Nanobody substitutions against a cysteine desulfurase

The starting design is a nanobody modelled on a cysteine desulfurase, or possibly one domain of it. All structures and binding outcomes here come from prediction rather than experiment.

Target: MAFITEKHLEGSKYVYQLAPTVKKFTLKDTTFIQTKIGNFEFKRLLEEVPNSNEGFLLKIIVNPYLSGFKLSVTDKSGLRNVDIFKNASEMIQNKFYFQMDALVDRGVFTKSEI

Starting nanobody, numbered sequentially along the chain: QVQLQESGGGSVQAGGSLTLSCAASGYTSSINYMGWFRQAPGKENEGVAAISVSSGSTTYADSVKGRFTISRDNAKDTVYLRMNSLKPEDTAIYYCASTDSLDNSFNLYDYWGQGTQVTVSS

Predicted structure:
């Protein structure tokens, strides 16, 4: 998967872009962890019931130049892509929006309506 | 920065075994996970197995658990997929991939090999 400048999950409400003002300290403050090659990684579990087997992993990677990102939702194994807007409950979808809204509020992303 | 080369594909009868190899070169000190993925004709690409470089922890797709084993030779930056009890449903192009990600995340593998064909006849 290549780094992209905007992302819309099919069936979801918003298109997300990296905020043009994002800084490395913004990413670190919002729990992104830097890899050996300088990418910044964010991970959150989307689940209805804590410690259940029915959760999904939201993962976001920002490149070292803060010019692009990757966004992925998988099952807990990480081996299978999941389309949460087709194959997950409204509660899971709302938890996705909650996570993304927190990142928008902290200046990592901007969002726009479809 | 990372190049991957698969080998060991071929044709085998159902119930048979094959071992795939994947050699990594380039900036291999950046690799955190290596994995095997497959794509059968008319199907989506799917994860088969992955191994953490640092911990050796492994993950398998449900369809291959108990039949396939992923392993790594740390000294040679090489991963293997030992495939036993092969079924016609295992017929696919098998891809080696790697990522510097801190967690195994299928869509976030950055480097991919060319693929090797595995054909299992009944």
């Amino acid at each position: 998967m290549a780094f992209i400048t905007e992302k819309h999950l099919e069936g979801s409400k918003y298109v997300y872009q990296l905020a043009p003002t994002v800084k490395k300290f913004t990413l670190k403050d919002t729990t992104f962890i830097q890899t050996k090659i300088g990418n910044f990684e964010f991970k959150r579990l989307l689940e209805e019931v804590p410690n259940s087997n029915e959760g999904f992993l939201l993962k976001i990677i920002v490149n070292p130049y803060l010019s692009g990102f990757k966004l992925s939702v998988t099952d807990k194994s990480g081996l299978r892509n999941v389309d949460i807007f087709k194959n997950a409950s409204e509660m899971i979808q709302n938890k996705f929006y909650f996570q993304m809204d927190a990142l928008v509020d902290r200046g990592v992303f901007t969002k726009s309506e479809i | 920065q990372v190049q991957l080369q698969e080998s060991g594909g071929g044709s085998v009868q159902a119930g048979g075994s094959l071992t795939l190899s994947c050699a990594a070169s380039g900036y291999t000190s950046s690799i955190n996970y290596m994995g095997w993925f497959r794509q059968a004709p008319g199907k989506e690409n799917e994860g088969v197995a992955a191994i953490s470089v640092s911990s050796g922890s492994t993950t398998y797709a449900d369809s291959v658990k108990g039949r396939f084993t992923i392993s790594r030779d740390n000294a040679k930056d090489t991963v293997y997929l030992r495939m036993n009890s092969l079924k016609p449903e295992d017929t696919a192009i098998y891809y080696c991939a790697s990522t510097d990600s801190l967690d195994n995340s299928f869509n976030l593998y950055d480097y991919w090999g060319q693929g090797t064909q595995v054909t299992v006849s009944s």

The nanobody's CDR3 loop lies across strands bearing the target's Thr35, Glu41, Lys43, Lys59 and Lys70, and reaches the target loop from Ser77 to Asn81. CDR1 meets the target's Lys36 and Ile37, while CDR2 Thr59 and framework Gly47 meet its Leu79. Each candidate makes one substitution in the template, the best design so far.

1. Is the candidate with arginine in place of CDR3 Tyr109 better, worse or the same as the template at binding the target? Prediction: Much worse. The tyrosine only grazes the target's Met1, yet with arginine the complex cannot be modelled confidently. Target contacts do not explain this; the ring may support the loop's own shape.

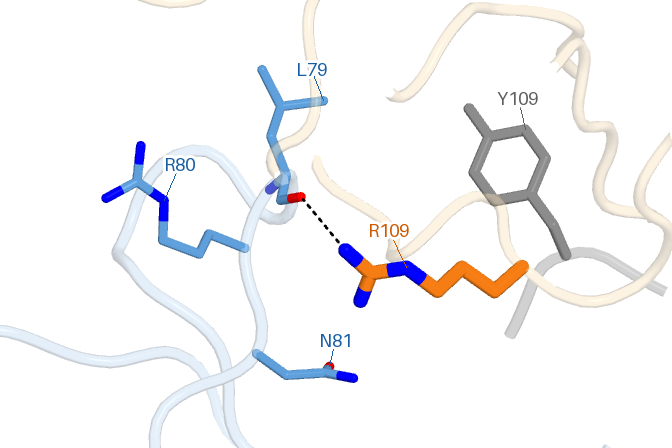
Arginine in place of Tyr109 near target Leu79, Arg80 and Asn81, with the old side chain gray, the new one orange and target residues blue. In every panel, a dashed line is a polar contact in that particular model; the text follows the consensus of the predictions, so the two can differ.

2. Does glycine in place of CDR3 Asp103 improve recognition of the target? Prediction: No; recognition is about the same. The aspartate forms a salt bridge with the target's Lys43, whereas glycine merely brushes its Glu41 and Lys59. Binder Asn107 gains a hydrogen bond to target Ser72. The bridge appears dispensable, or its loss is offset.

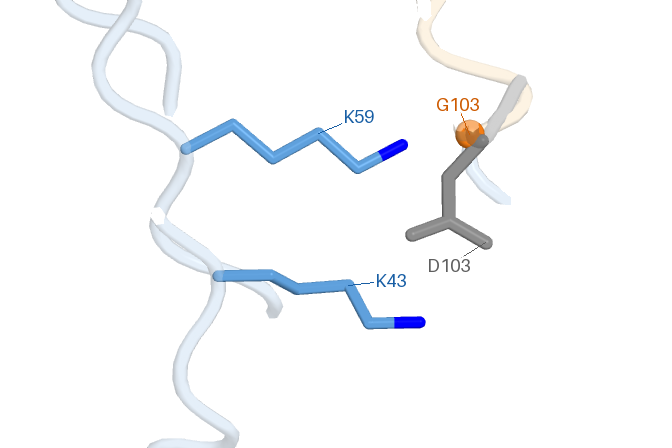
Glycine in place of Asp103, with target Lys43 and Lys59.

3. Would phenylalanine in place of CDR3 Leu102 make the binder better? Prediction: Probably not; it looks unchanged. Leucine rests against the target's Ile33, Thr35 and Glu41, and the ring against Ile33, Gln34 and Thr35. Both keep a backbone hydrogen bond to Glu41, so the extra bulk seems to fit without adding anything.

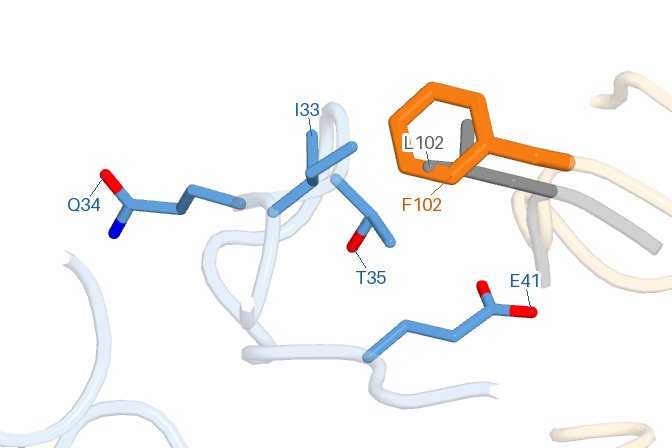
Phenylalanine in place of Leu102, with target Ile33, Gln34, Thr35 and Glu41.

4. With valine in place of CDR3 Leu108, in which direction does binding move? Prediction: No appreciable change. Leucine touches the target's Lys59, Ile61, Lys70 and Ser72, while the shorter valine reaches only Ile61. That hydrophobic contact may be the useful part, and binder Asn107 now settles against target Ser72.

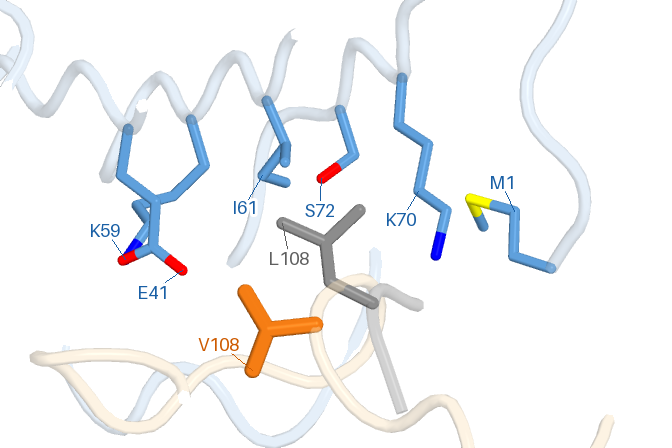
Valine in place of Leu108, with target Lys59, Ile61, Lys70 and Ser72.

5. Is threonine in place of CDR1 Ser30 better, worse or the same for binding? Prediction: About the same. Serine hardly reaches the target's Lys36 and Ile37. Threonine, with its added methyl group, leans on Ile37, but the contact is apparently too modest to matter.

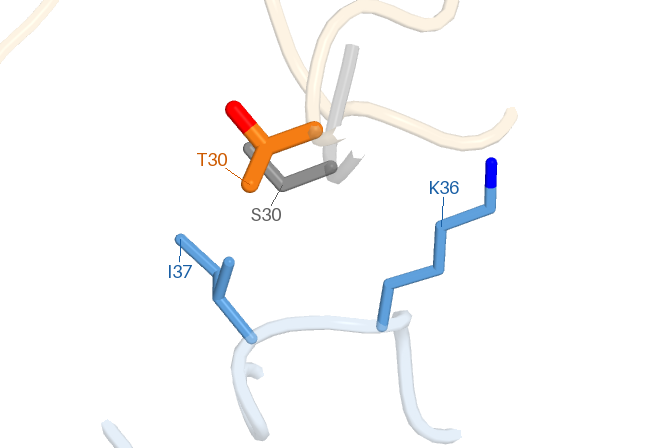
Threonine in place of Ser30, with target Lys36 and Ile37.

6. Does tryptophan in place of CDR1 Asn32 improve recognition? Prediction: No, recognition worsens greatly. Asparagine only skims the target's Lys36, and with tryptophan no reliable binding arrangement emerges. The large ring may crowd the interface or neighbouring loops, though the contacts cannot establish that.

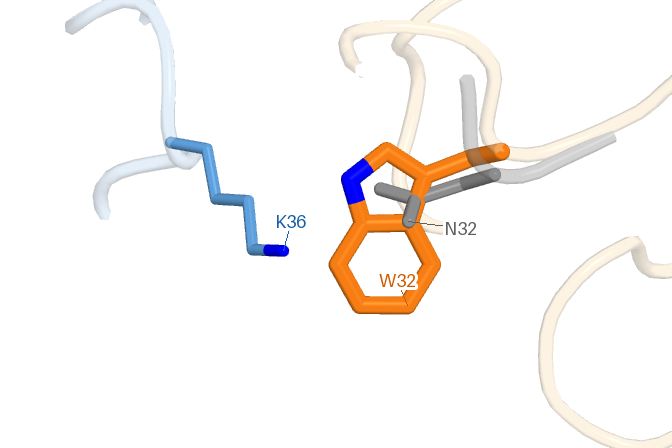
Tryptophan in place of Asn32, with target Lys36.

7. Would arginine in place of CDR3 Leu102 make the binder better? Prediction: Probably not; it looks much the same. Arginine keeps leucine's contact with the target's Ile33, gives up packing against Thr35 and Glu41, and forms no salt bridge. The backbone hydrogen bond to Glu41 survives, as it does with phenylalanine, and may matter more than the side chain.

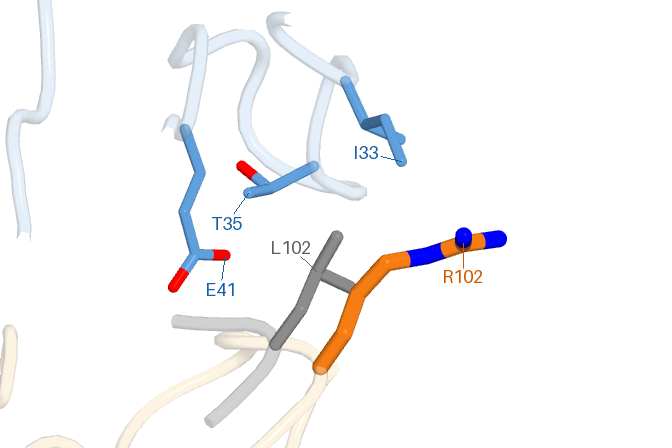
Arginine in place of Leu102, with target Ile33, Thr35 and Glu41.

8. For tyrosine in place of CDR1 Ser29, which way does binding shift? Prediction: Neither way to speak of. Serine's backbone hydrogen bond to the target's Lys36 gives way to packing against that lysine, and binder Asp100 loses its hydrogen bond to target Thr35. The exchange seems roughly even.

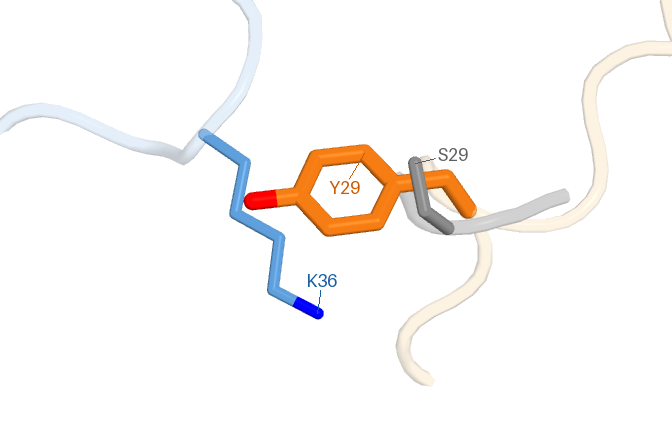
Tyrosine in place of Ser29, with target Lys36.

9. Is leucine in place of CDR3 Asp100 better, worse or the same for binding? Prediction: Worse. Aspartate hydrogen-bonds to the target's Thr35 and touches Ile37, while lying close to the like-charged Glu41. Leucine removes the charge and offers a hydrophobic surface, yet its complex is too uncertain to interpret. Hydrophobicity alone does not appear to be enough here.

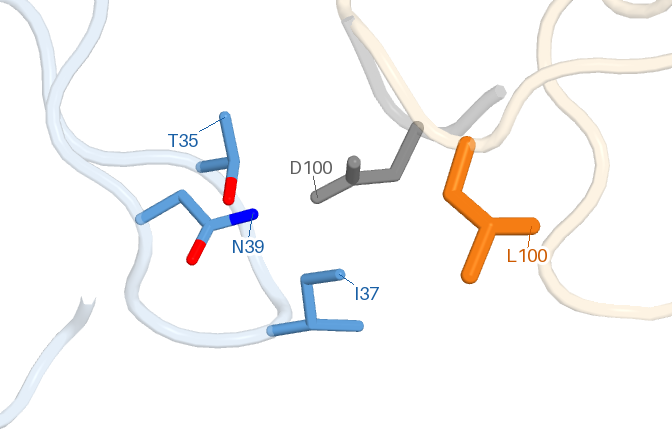
Leucine in place of Asp100, with target Thr35, Ile37 and Asn39.

10. Does aspartate in place of CDR3 Ser105 improve recognition? Prediction: Yes, recognition improves greatly. Serine hydrogen-bonds to the target's Lys59; aspartate forms a salt bridge with it and also hydrogen-bonds to target Ser72. Binder Asn107 engages Ser72 too, although binder Asp100 lets go of target Thr35. A carboxylate plausibly suits this spot between a positive charge and a hydroxyl group. This candidate becomes the template.

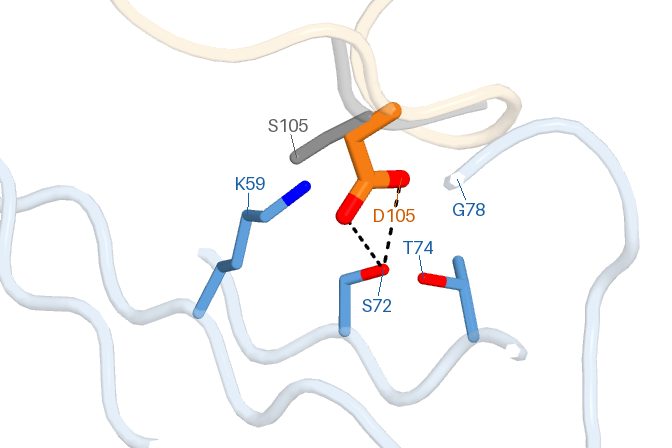
Aspartate in place of Ser105, with target Lys59, Ser72, Thr74 and Gly78.

11. Would valine in place of CDR3 Asn107 make the binder better? Prediction: Probably not; it looks far worse. Asparagine hydrogen-bonds to the target's Ser72 and Asn81 and touches Met1. Valine still rests against Met1 and Ser72, but its side chain cannot hydrogen-bond, and contact with Asn81 disappears. Losing these polar links is the likely cost.

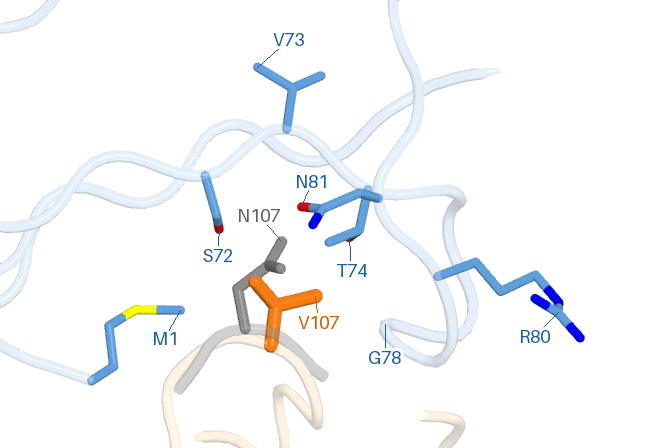
Valine in place of Asn107, with target Met1, Ser72 and Asn81.

12. With proline in place of CDR3 Ser101, in which direction does binding move? Prediction: Sharply downward. Serine hydrogen-bonds to the target's Glu41, while the proline candidate finds no convincing position on the target. Proline lacks both a hydroxyl and a backbone NH, and it restricts the loop's shape; any of these could be responsible.

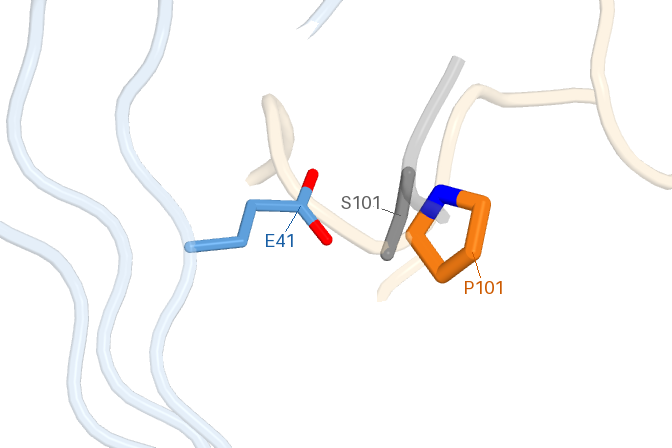
Proline in place of Ser101, laid onto the earlier design's pose, with target Glu41.

13. Is aspartate in place of CDR1 Ser29 better, worse or the same for binding? Prediction: About the same. The backbone hydrogen bond to the target's Lys36 goes, and aspartate scarcely touches the lysine despite their opposite charges. As with tyrosine, little seems to depend on this position.

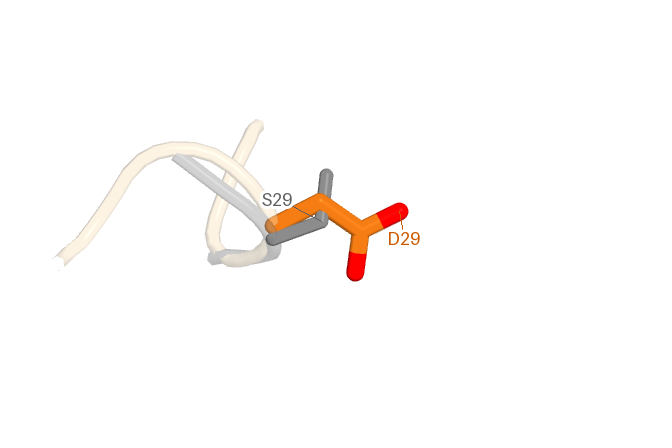
Aspartate in place of Ser29, with no target residue close enough to be drawn.

14. Does tyrosine in place of CDR3 Asp100 improve recognition? Prediction: Yes, recognition improves. In this template the aspartate already lacks its bond to the target's Thr35, and both side chains lie against Ile37. A broad ring may cover that isoleucine better than aspartate or leucine, though leucine was tried on the earlier template. Elsewhere, target Lys59 gains a salt bridge to binder Asp103 as binder Asn104 and Asp105 lose contacts with it, and binder Ser29 loses its bond to target Lys36. Tyr100 joins Asp105 in the template.

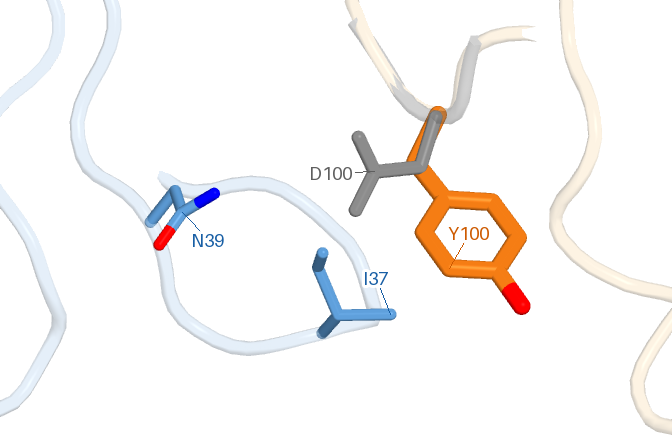
Tyrosine in place of Asp100, with target Ile37 and Asn39.

15. Would isoleucine in place of CDR3 Phe106 make the binder better? Prediction: Probably not; it looks unchanged. Both form a backbone-to-backbone hydrogen bond with the target's Gly78 and nestle against Leu79 and Asn81, with isoleucine also touching Arg80. Target Lys59 switches its salt bridge from binder Asp103 to Asp105. A hydrophobic side chain seems sufficient here, even without a ring.

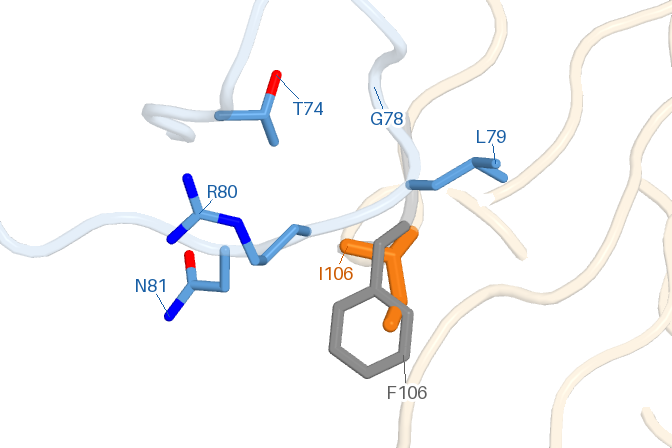
Isoleucine in place of Phe106, with target Gly78, Leu79, Arg80 and Asn81.

16. For glycine in place of CDR3 Asp105, which way does binding shift? Prediction: Steeply downward. The aspartate's hydrogen bond to the target's Ser72 vanishes, and glycine only grazes Lys59 and Gly78. Binder Asn107 also loses its bond to target Ser72 and its packing against Asn81. Asp105 may therefore organise a polar network, and glycine could loosen the loop as well.

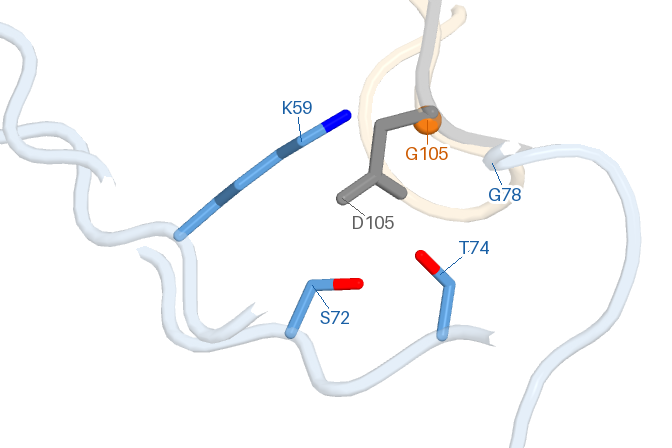
Glycine in place of Asp105, with target Lys59, Ser72, Thr74 and Gly78.

17. Is arginine in place of CDR3 Phe106 better, worse or the same for binding? Prediction: Far worse. Phenylalanine's contacts with the target's Gly78, Leu79 and Asn81 are gone, and arginine finds no stable partner. Binder Asp103 and Leu108 also lose contacts with target Lys59. Since isoleucine is tolerated, the likely problem is a positive charge where hydrophobic packing is needed.

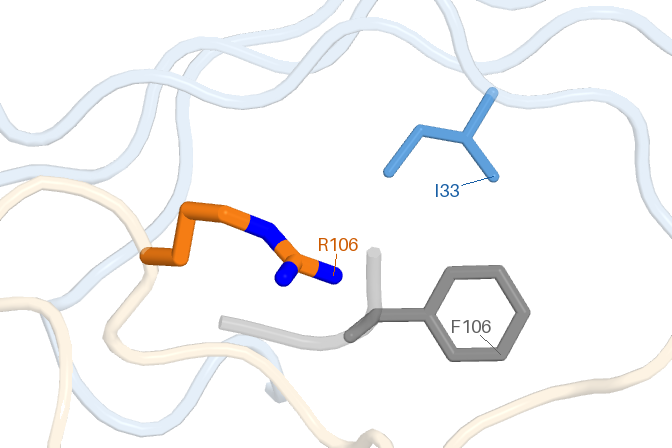
Arginine in place of Phe106, with the old binder laid onto the new pose and target Ile33 drawn.

18. Does arginine in place of CDR3 Tyr100 improve recognition? Prediction: No, recognition worsens greatly. Arginine touches the target's Ile37 just as tyrosine does, and binder Asp105 even regains its salt bridge to target Lys59, so the contacts leave the decline unexplained. A flexible, positive side chain may be a poor substitute for a ring beside isoleucine.

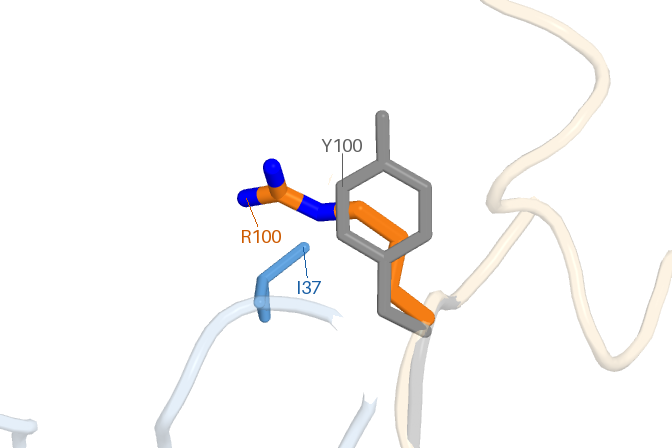
Arginine in place of Tyr100, with target Ile37.

The best design overall has aspartate in place of Ser105 and tyrosine in place of Asp100. It is predicted to bind far better than the starting nanobody, with a confidently modelled interface.

Final nanobody: QVQLQESGGGSVQAGGSLTLSCAASGYTSSINYMGWFRQAPGKENEGVAAISVSSGSTTYADSVKGRFTISRDNAKDTVYLRMNSLKPEDTAIYYCASTYSLDNDFNLYDYWGQGTQVTVSS

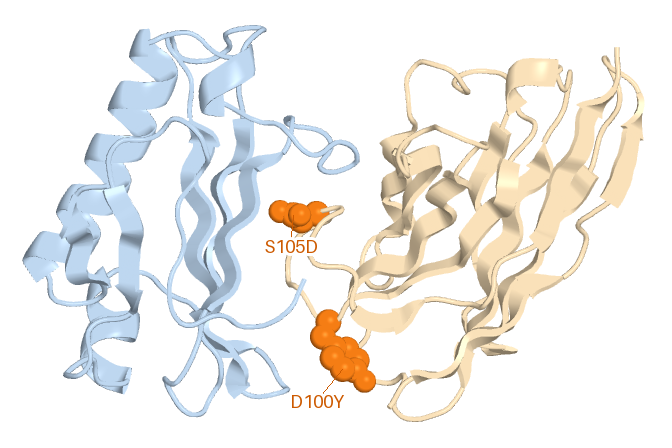
The whole final complex, with the target pale blue, the binder pale orange and the side chains that differ from the start as orange spheres.

The predictions favor a binder whose CDR3 combines polar links with hydrophobic packing. They favor aspartate at binder position 105, by the target's Ser72 and Lys59, and asparagine at 107, bonding to the target's Ser72 and Asn81. Binder position 100 does best with tyrosine against target Ile37, and 106 with phenylalanine or isoleucine against target Leu79. Ser101, bonded to target Glu41, is worth keeping, as are Asn32 and Tyr109 despite their slight target contact.

Binder positions 29, 30, 102, 103 and 108 tolerate the substitutions tried without predicted gain. The predictions argue against arginine at 100, 106 or 109, leucine at 100, proline at 101, glycine at 105, valine at 107 and tryptophan at 32.